Antibody Fv designs against a putative nucleic acid-binding protein from Prosthecobacter

An arginine on a helix, between acidic residues and a hydrophobic patch, marked the binding site on the target, a putative nucleic acid-binding protein from Prosthecobacter. All structures and binding outcomes here were computed, and none was checked by experiment.

Target sequence: MTVVVDINVLLDVFQRREPYYAASAAVLNQIMNGRMVGICPAHGLTTLFYLARRHGTQVDAEAVIDRVLEYFEVVSLDKSEWERARSLPMDDFEDAAIAVTAEKSGALFIVTRNEGDFVSSPVPAVSPASFLSRMS

Starting Fv: VH: QVQLVQSGAEVKKPGASVKVSCKASGYTDIVPRIHWVRQAPGQRLEWMGWIDRNSGERKYSQKFQGRVTITRDTSASTAYMELSSLRSEDTAVYYCAGGEVDLTKSPGLSYWGQGTLVTVSS VL: DIQMTQSPSTLSASVGDRVTITCRASQSVSSYLAWYQQKPGKAPKLLIYDASSLQSGVPSRFSGSGSGTEFTLTISSLQPDDFATYYCQQQRRYPYTFGQGTKVEIK

A model of the two together, with the target as the first chain:
């Protein structure tokens, strides 16, 4: 099973964001234990670094990136795939890029706390809590 | 809680291969990666690589790339390390080891096999 | 490769002494450093992970400190059971290299 993970799910764990921490951590544990393939969109890495640095130090942000690279696949888009992202009926360009990343990777789901932002996505989005319910 | 049990000592000639096994038992869900670490007599510990028990992903130390093959048998809960083209310098105790994973910390290697002595002599 | 250099290579101490072992990395390893104890004929035993976190079941006389390139293992009051060789290991960059070891001998 392959999933794309929105960076906010990663931040839930790195920054211990309650009440989301437990569900996000449980999903990420499946990836870290090698039980499913987790994808981080390549453009998400720079956003993740920026947001981690705002919360902590540069050393903290570097460590976050290194941990993501250790356990996650990183997928980039080529020009035609960026053009497809611009063609999707989605309001947020970054979310459209996440959706195309999931589509090209054959991902089953996009794991995100913002499911509503992905209503028009070619790959369905699920919250961490909803994802765990489907696994039981 | 987690136990790692290795195969017995081996004596090999130069140019041969050796395959050491490492069987995991207990609450192994918390130990996704099995590492291989060797120690020549009187020398420091030397990390060789790991395999992920679930995905089969592998990482090798560049020093051993081309001579080491790490595999697993998920049905037997066993990892294997095979080292080819043995030389006398490969005489060492070979350990398998594992640790829990944590996204924000580096947990270290908390579970170790008993070690397997491999002796390479002519 | 990140080179890990321990000092001293050997030390002699009496029961009750405070013992300090240092580990230097050739480049930053952040907090990704572990300390192990090894006795003759035995597998290594994890003492400290993530630079300063005490492993479960390890006596509180052991502590770790440092980050980046300089790290310290301290035994606050040396006990007879602490005769061993101690190794640091970094887990920041492949290959996960160990220090050369510090042998602690009880006088």
């Amino acid at each position: 099973m392959t999933v794309v993970v929105d960076i906010n799910v990663l931040l839930d764990v790195f920054q211990r964001r309650e009440p989301y921490y437990a569900a996000s951590a449980a999903v990420l544990n499946q990836i870290m234990n090698g039980r499913m393939v987790g994808i981080c969109p390549a453009h998400g890495l720079t956003t993740l670094f920026y947001l981690a640095r705002r919360h902590g130090t540069q050393v903290d942000a570097e460590a976050v990136i290194d941990r993501v690279l250790e356990y996650f696949e990183v997928v980039s888009l080529d020009k035609s795939e960026w053009e497809r992202a611009r063609s999707l009926p989605m309001d947020d360009f970054e979310d459209a890029a996440i959706a195309v990343t999931a589509e090209k990777s054959g991902a089953l789901f996009i794991v995100t706390r913002n499911e509503g932002d992905f209503v028009s996505s070619p790959v369905p989005a699920v919250s961490p809590a909803s994802f765990l319910s489907r696994m039981s | 809680q987690v136990q790692l049990v290795q195969s017995g000592a081996e004596v090999k000639k130069p140019g041969a291969s050796v395959k050491v096994s490492c069987k995991a038992s207990g609450y192994t869900d918390i130990v996704p990666r099995i590492h291989w670490v060797r120690q020549a007599p009187g020398q420091r510990l030397e990390w060789m690589g790991w395999i992920d028990r679930n995905s089969g992903e592998r990482k090798y130390s560049q020093k051993f790339q081309g001579r080491v093959t790490i595999t697993r048998d998920t049905s037997a809960s066993t990892a294997y390390m095979e080292l080819s083209s043995l030389r006398s310098e490969d005489t060492a105790v070979y350990y398998c080891a594992g640790g829990e994973v944590d996204l924000t910390k580096s947990p270290g290697l908390s579970y170790w096999g008993q070690g397997t002595l491999v002796t390479v002599s002519s | 490769d990140i080179q890990m250099t321990q000092s001293p290579s050997t030390l002699s101490a009496s029961v009750g002494d405070r013992v300090t072992i240092t580990c230097r990395a050739s480049q930053s390893v952040s907090s990704y450093l572990a300390w192990y104890q090894q006795k003759p004929g035995k597998a290594p035993k994890l003492l400290i992970y993530d630079a300063s976190s005490l492993q479960s079941g390890v006596p509180s006389r052991f502590s770790g400190s440092g980050s980046g390139t300089e790290f310290t293992l301290t035994i606050s009051s040396l006990q007879p059971d602490d005769f061993a060789t101690y190794y640091c290991q970094q887990q920041r960059r492949y290959p996960y290299t160990f220090g050369q070891g510090t042998k602690v001998e009880i006088k």

Numbering ran sequentially along each chain rather than by an antibody scheme. Each design was built on and compared with the template, meaning the best design so far.

Design 1. In heavy-chain D52T + light-chain R93H, the old CDR-H2 aspartate had grazed target Asn33 and Gly34, and the CDR-L3 arginine had formed a salt bridge with target Asp66. The variant was expected to bind far more weakly than the template. No reliable binding mode emerged, possibly in part because a mostly neutral histidine could not sustain the bridge.

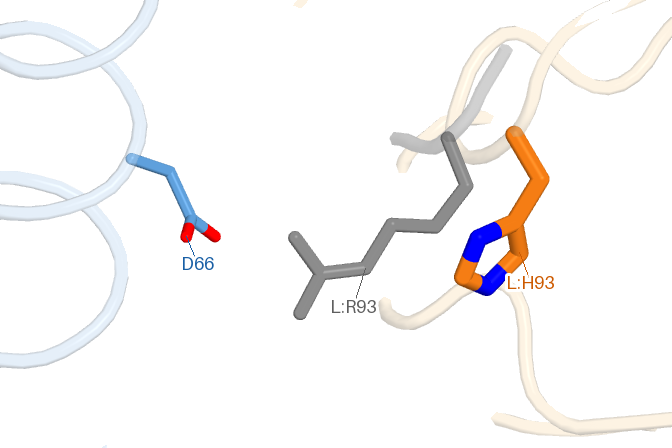
Light-chain R93H beside target Asp66, with the old side chain gray, the new one orange and the target blue. Here and below, any dashes link polar atoms that lie close in one sampled model; the text follows the consensus of the predictions, so the two can differ.

Design 2. Heavy-chain R33L + N54S replaced a CDR-H1 arginine that had lain against target Glu70 and Tyr71, bonding to the glutamate's carboxylate and backbone, and a CDR-H2 asparagine hydrogen-bonded to the target Asn33 backbone. Predicted binding deteriorated sharply. The Fv could not be placed with confidence, plausibly because leucine offered no charge and serine less reach.

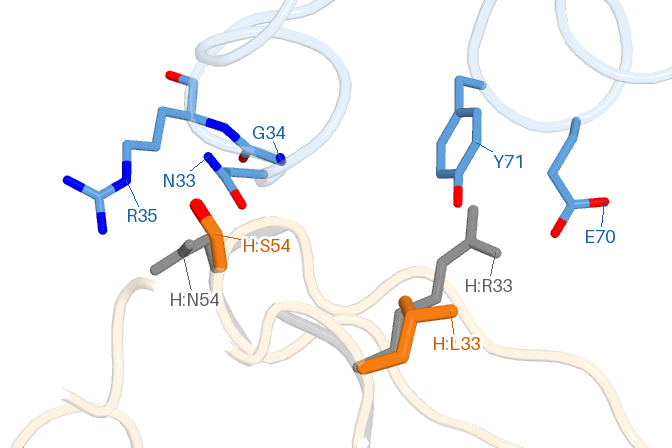
Heavy-chain R33L + N54S laid onto the template's pose, near target Asn33, Gly34, Glu70 and Tyr71.

Design 3. Heavy-chain R33S + D52S exchanged the arginine paired with target Glu70 and the aspartate near target Asn33. Binding was expected to be much weaker than the template's. The pose was again uncertain, with loss of the salt bridge a likely cause.

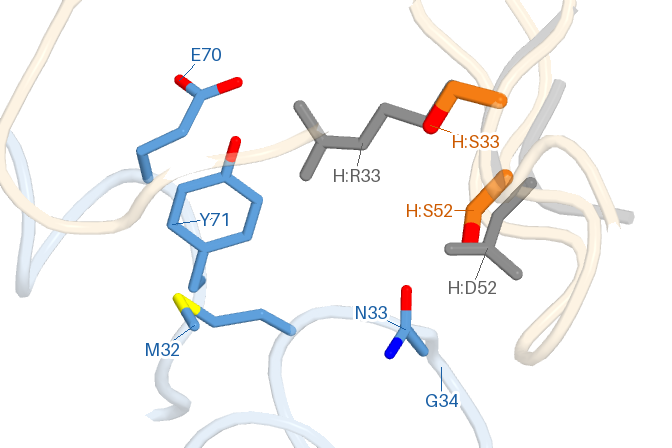
Heavy-chain R33S + D52S laid onto the template's pose, near target Asn33, Gly34, Glu70 and Tyr71.

Design 4. Heavy-chain D52N + N54Y altered CDR-H2, where the aspartate had skimmed target Asn33 and the asparagine had bonded to its backbone. Predicted affinity turned out higher, and this became the template. Heavy-chain Asn52 took over the backbone bond, Tyr54 lay against target Asn33 and Arg35 and hydrogen-bonded to the latter, and heavy-chain Ser55 met target Gly34. Together the replacements apparently widened the contact while preserving a polar anchor.

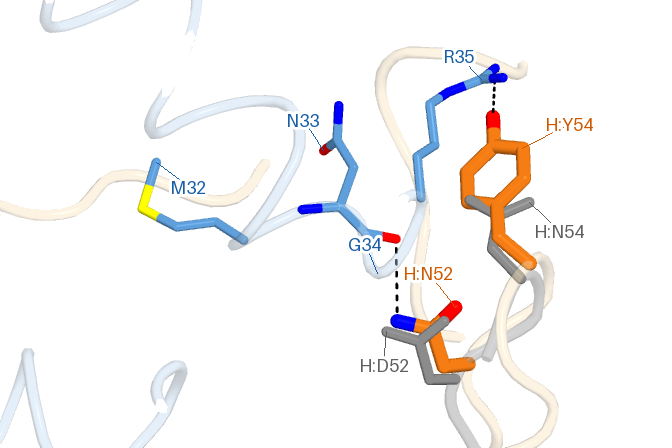
Heavy-chain D52N + N54Y with target Met32, Asn33, Gly34 and Arg35.

Design 5. Heavy-chain R33G + light-chain Y32L changed the partner of target Glu70 and a CDR-L1 tyrosine resting on target Asp66 and Arg67. The pair seemed to hurt modelled binding badly. No dependable pose remained, perhaps because both a charge pair and an aromatic surface were gone.

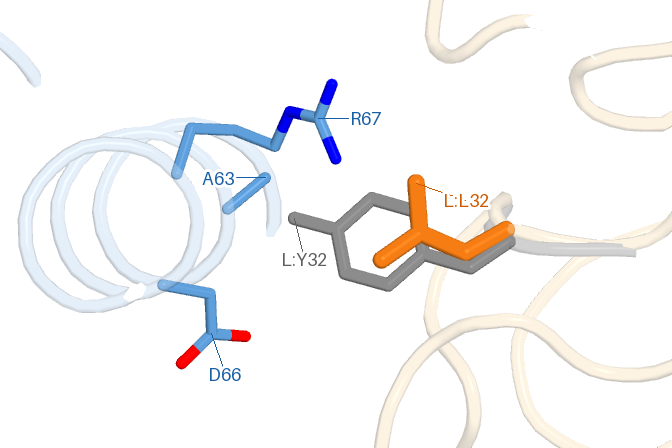
Light-chain Y32L laid onto the template's pose, near target Ala63, Asp66 and Arg67.

Design 6. In heavy-chain S55N + L103F, the serine had touched target Gly34, and the CDR-H3 leucine target Val13, Phe14, Met32 and Arg67. The variant was expected to bind more tightly and became the template. Heavy-chain Asn55 kept the serine's contact, while Phe103 additionally reached target Leu10, Leu28, Val64 and Val68, although the loop's backbone bonds to target Arg67 disappeared. The larger ring probably filled the hydrophobic pocket better, but it was not tested alone.

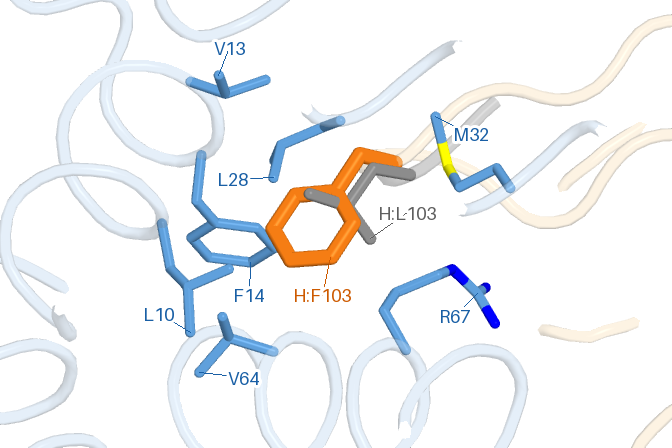
Heavy-chain L103F among target Leu10, Val13, Phe14, Leu28, Met32, Val64 and Arg67.

Design 7. Heavy-chain D29N + Y54P + light-chain Y32L replaced the CDR-H1 aspartate and CDR-H2 tyrosine holding target Arg35, and a tyrosine hydrogen-bonded to target Asp66. Computed binding deteriorated greatly. The asparagine made a hydrogen bond in place of a salt bridge, proline touched only target Asn33, and leucine found no lasting partner. A looser hold on both charged target residues was the likely cost.

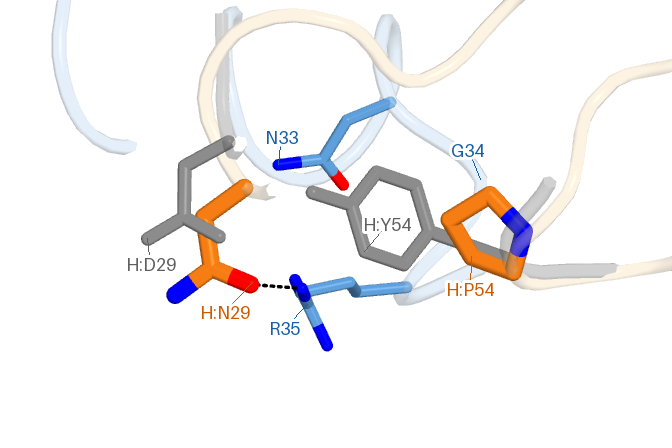
Heavy-chain D29N + Y54P with target Asn33, Gly34 and Arg35.

Design 8. Heavy-chain P32A + N55D involved a CDR-H1 proline against target Asn33 and the asparagine against target Gly34. Expected binding was weaker than the template's. Alanine kept its contact, but aspartate scarcely reached the glycine. These small shifts explained little, though losing proline may have loosened the loop.

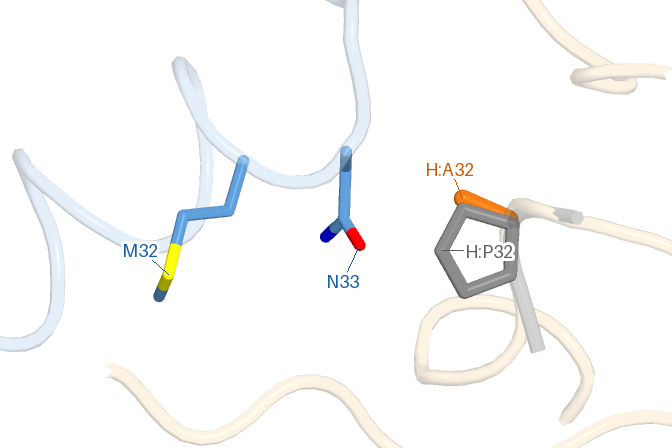
Heavy-chain P32A with target Met32 and Asn33.

Design 9. Heavy-chain R33N + V101L changed the arginine bridging to target Glu70 and a CDR-H3 valine against target Met32 and Tyr71. Predicted affinity came out far lower. The asparagine had no stable contact, leucine retained only target Met32, and heavy-chain Phe103 left target Val13 and Val64. A shifted ring may have compounded the lost charge pair.

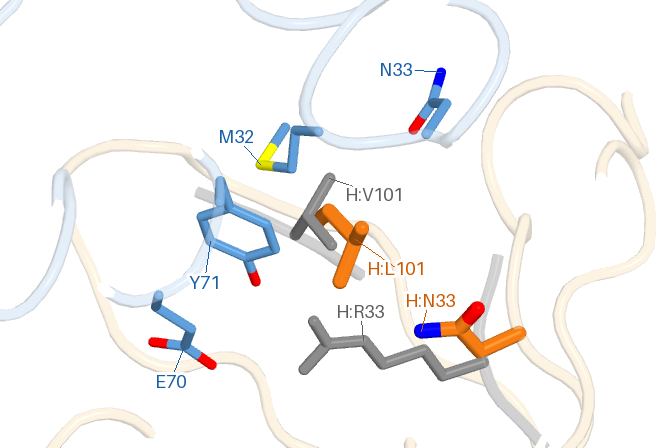
Heavy-chain R33N + V101L with target Met32, Asn33, Glu70 and Tyr71.

Design 10. In heavy-chain D29T + S106A + light-chain Y32R, the old residues had respectively paired with target Arg35, brushed Arg67 and bonded to Asp66. The combination seemed to hurt predicted binding. Threonine lost the salt bridge, alanine made no consistent contact, and the new arginine sat against target Arg67, where like charges probably repelled.

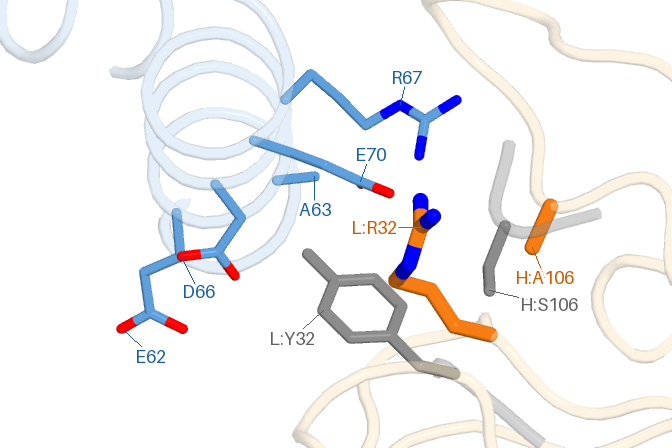
Heavy-chain S106A + light-chain Y32R with target Ala63, Asp66, Arg67 and Glu70.

Design 11. Heavy-chain R33H + N52K + V101T replaced the partners of target Glu70, the Asn33 backbone, and Met32 with Tyr71. The variant was expected to bind more weakly. Histidine and threonine both met target Asn33, while lysine bonded to the target Met32 backbone and lay along Tyr71. These contacts may have partly offset the missing salt bridge and the reduced pocket contact of heavy-chain Phe103.

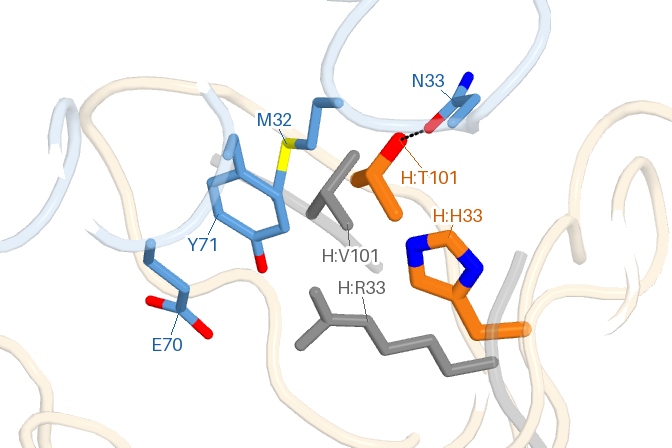
Heavy-chain R33H + V101T with target Met32, Asn33, Glu70 and Tyr71.

Design 12. Heavy-chain N55S + S106P changed the asparagine on target Gly34 and a CDR-H3 serine at the edge of target Arg67. Modelled binding deteriorated. The new serine hardly met the glycine, proline rested on target Arg67, and heavy-chain Phe103 lost target Val13 and Val64. Proline's restricted backbone may have reseated the loop.

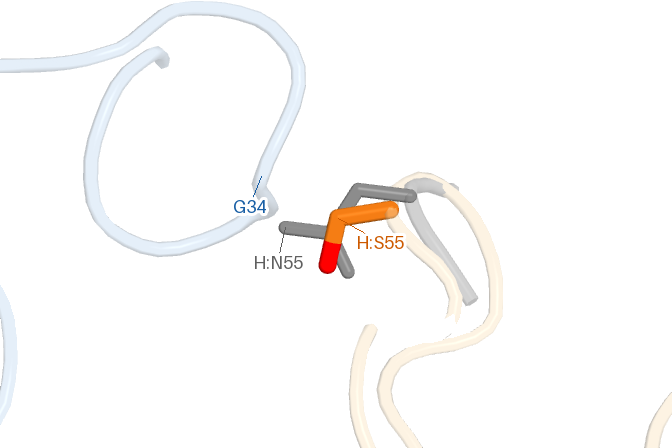
Heavy-chain N55S with target Gly34.

Design 13. Heavy-chain D29Q + P32K + Y54K replaced residues that had gripped target Asn33 and Arg35. Binding was expected to be far weaker than the template's. Heavy-chain Lys32 reached target Tyr71, but heavy-chain Gln29 and Lys54 made only glancing contact, and Asn52 lost its hydrogen bond. Added positive charge probably suited the surroundings of target Arg35 poorly.

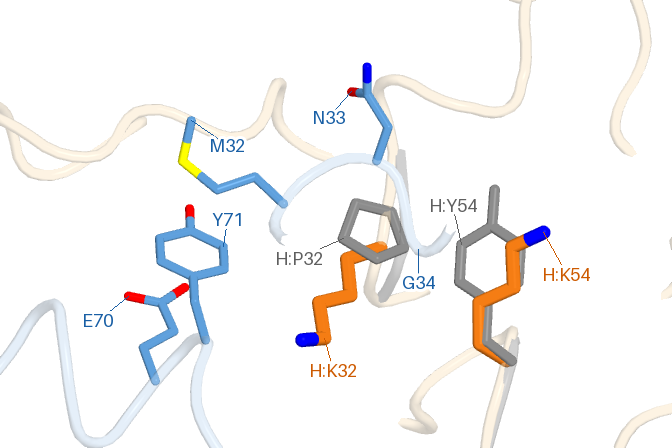
Heavy-chain P32K + Y54K near target Asn33, Gly34 and Tyr71, with the template laid onto the new pose.

Design 14. Heavy-chain R33H + F103M exchanged the arginine at target Glu70 and the ring in the hydrophobic pocket. This seemed to hurt computed binding severely. Histidine made no salt bridge, and methionine reached target Phe72 but missed Leu10, Val13 and Val64. New hydrogen bonds elsewhere apparently could not compensate for the lost charge and slimmer side chain.

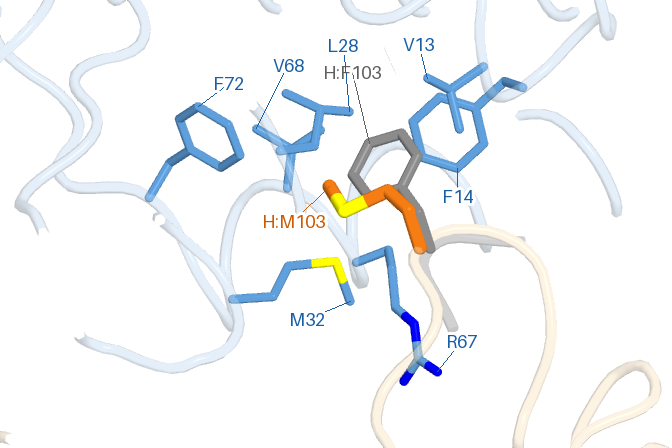
Heavy-chain F103M among target Val13, Phe14, Leu28, Met32, Val68 and Phe72.

Design 15. In heavy-chain P32L + N55H + V101M, the old residues had touched target Asn33, Gly34, and Met32 with Tyr71. Predicted affinity turned out much lower. All the new side chains made contact, but heavy-chain Asn52 and Tyr54 lost their hydrogen bonds, suggesting that the extra bulk displaced CDR-H2.

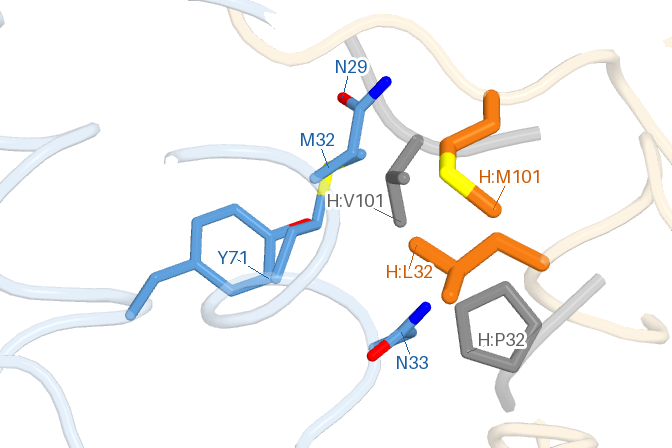
Heavy-chain P32L + V101M with target Asn29, Met32, Asn33 and Tyr71.

Design 16. Heavy-chain G99M + K105Y + light-chain S30Y changed CDR-H3 and CDR-L1 residues of which only the lysine had even brushed the target, at Arg67. The variant was expected to bind more tightly and became the template. Light-chain Tyr30 covered target Val59 and Ala63 and hydrogen-bonded to Glu62, while light-chain Tyr32 released target Asp66. Heavy-chain Met99 had no stable contact, but the backbones of heavy-chain Asp102, Phe103 and Tyr105 bonded to target Arg67. The broader footprint and these bonds could both have contributed.

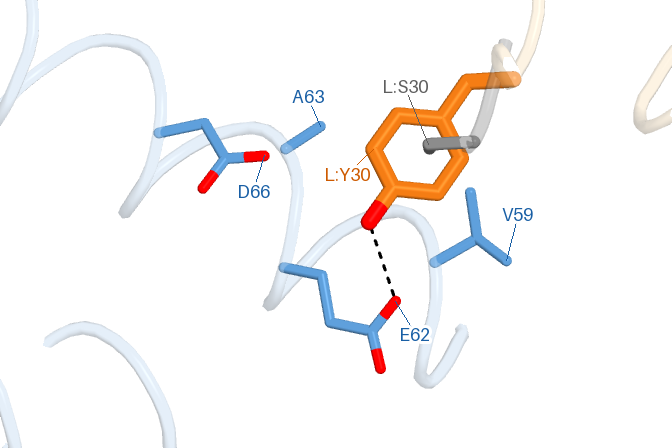
Light-chain S30Y with target Val59, Glu62, Ala63 and Asp66.

Design 17. In heavy-chain D102T + light-chain Y32S + R92K, the aspartate's backbone had bonded to target Arg67, the tyrosine had skimmed target Ala63 and Arg67, and the arginine target Asp66. Predicted binding deteriorated. Lysine gained a salt bridge to target Asp66, but serine fell out of contact and threonine lost the backbone bond, which may have mattered more.

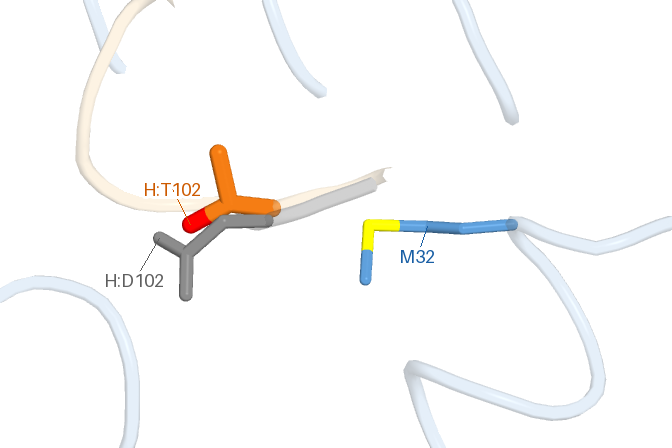
Heavy-chain D102T with target Met32.

Design 16 was the best overall, with a confidently modelled interface and far better predicted binding than the starting Fv. It carried heavy-chain D52N + N54Y + S55N + G99M + L103F + K105Y and light-chain S30Y.

Final Fv: VH: QVQLVQSGAEVKKPGASVKVSCKASGYTDIVPRIHWVRQAPGQRLEWMGWINRYNGERKYSQKFQGRVTITRDTSASTAYMELSSLRSEDTAVYYCAGMEVDFTYSPGLSYWGQGTLVTVSS VL: DIQMTQSPSTLSASVGDRVTITCRASQSVYSYLAWYQQKPGKAPKLLIYDASSLQSGVPSRFSGSGSGTEFTLTISSLQPDDFATYYCQQQRRYPYTFGQGTKVEIK

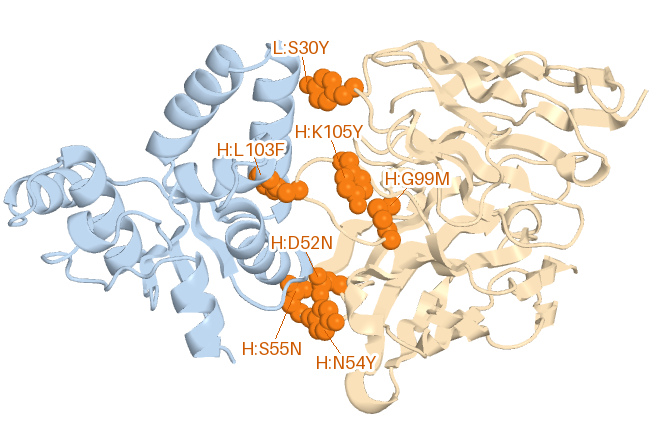
The final complex, with the target pale blue, the binder pale orange and side chains that differ from the start as orange spheres.

The predictions favored an aromatic ring at heavy-chain 103 in the target's hydrophobic pocket, a compact valine at heavy-chain 101 against target Met32, and a CDR-H3 backbone accepting hydrogen bonds from target Arg67. Target Glu70 was best served by heavy-chain Arg33, alongside light-chain Tyr94, and every design lacking that arginine fared worse. The target stretch from Asn33 to Arg35 suited an acid at heavy-chain 29, proline at 32, an amide at 52 and tyrosine at 54, while a tyrosine at light-chain 30 extended the interface to target Glu62. Because replacements always came in groups, each preference remained an inference. The predictions argued against new positive charge beside target Arg35 or Arg67, extra bulk at heavy-chain 32 and 101, and changes that unseated heavy-chain Phe103.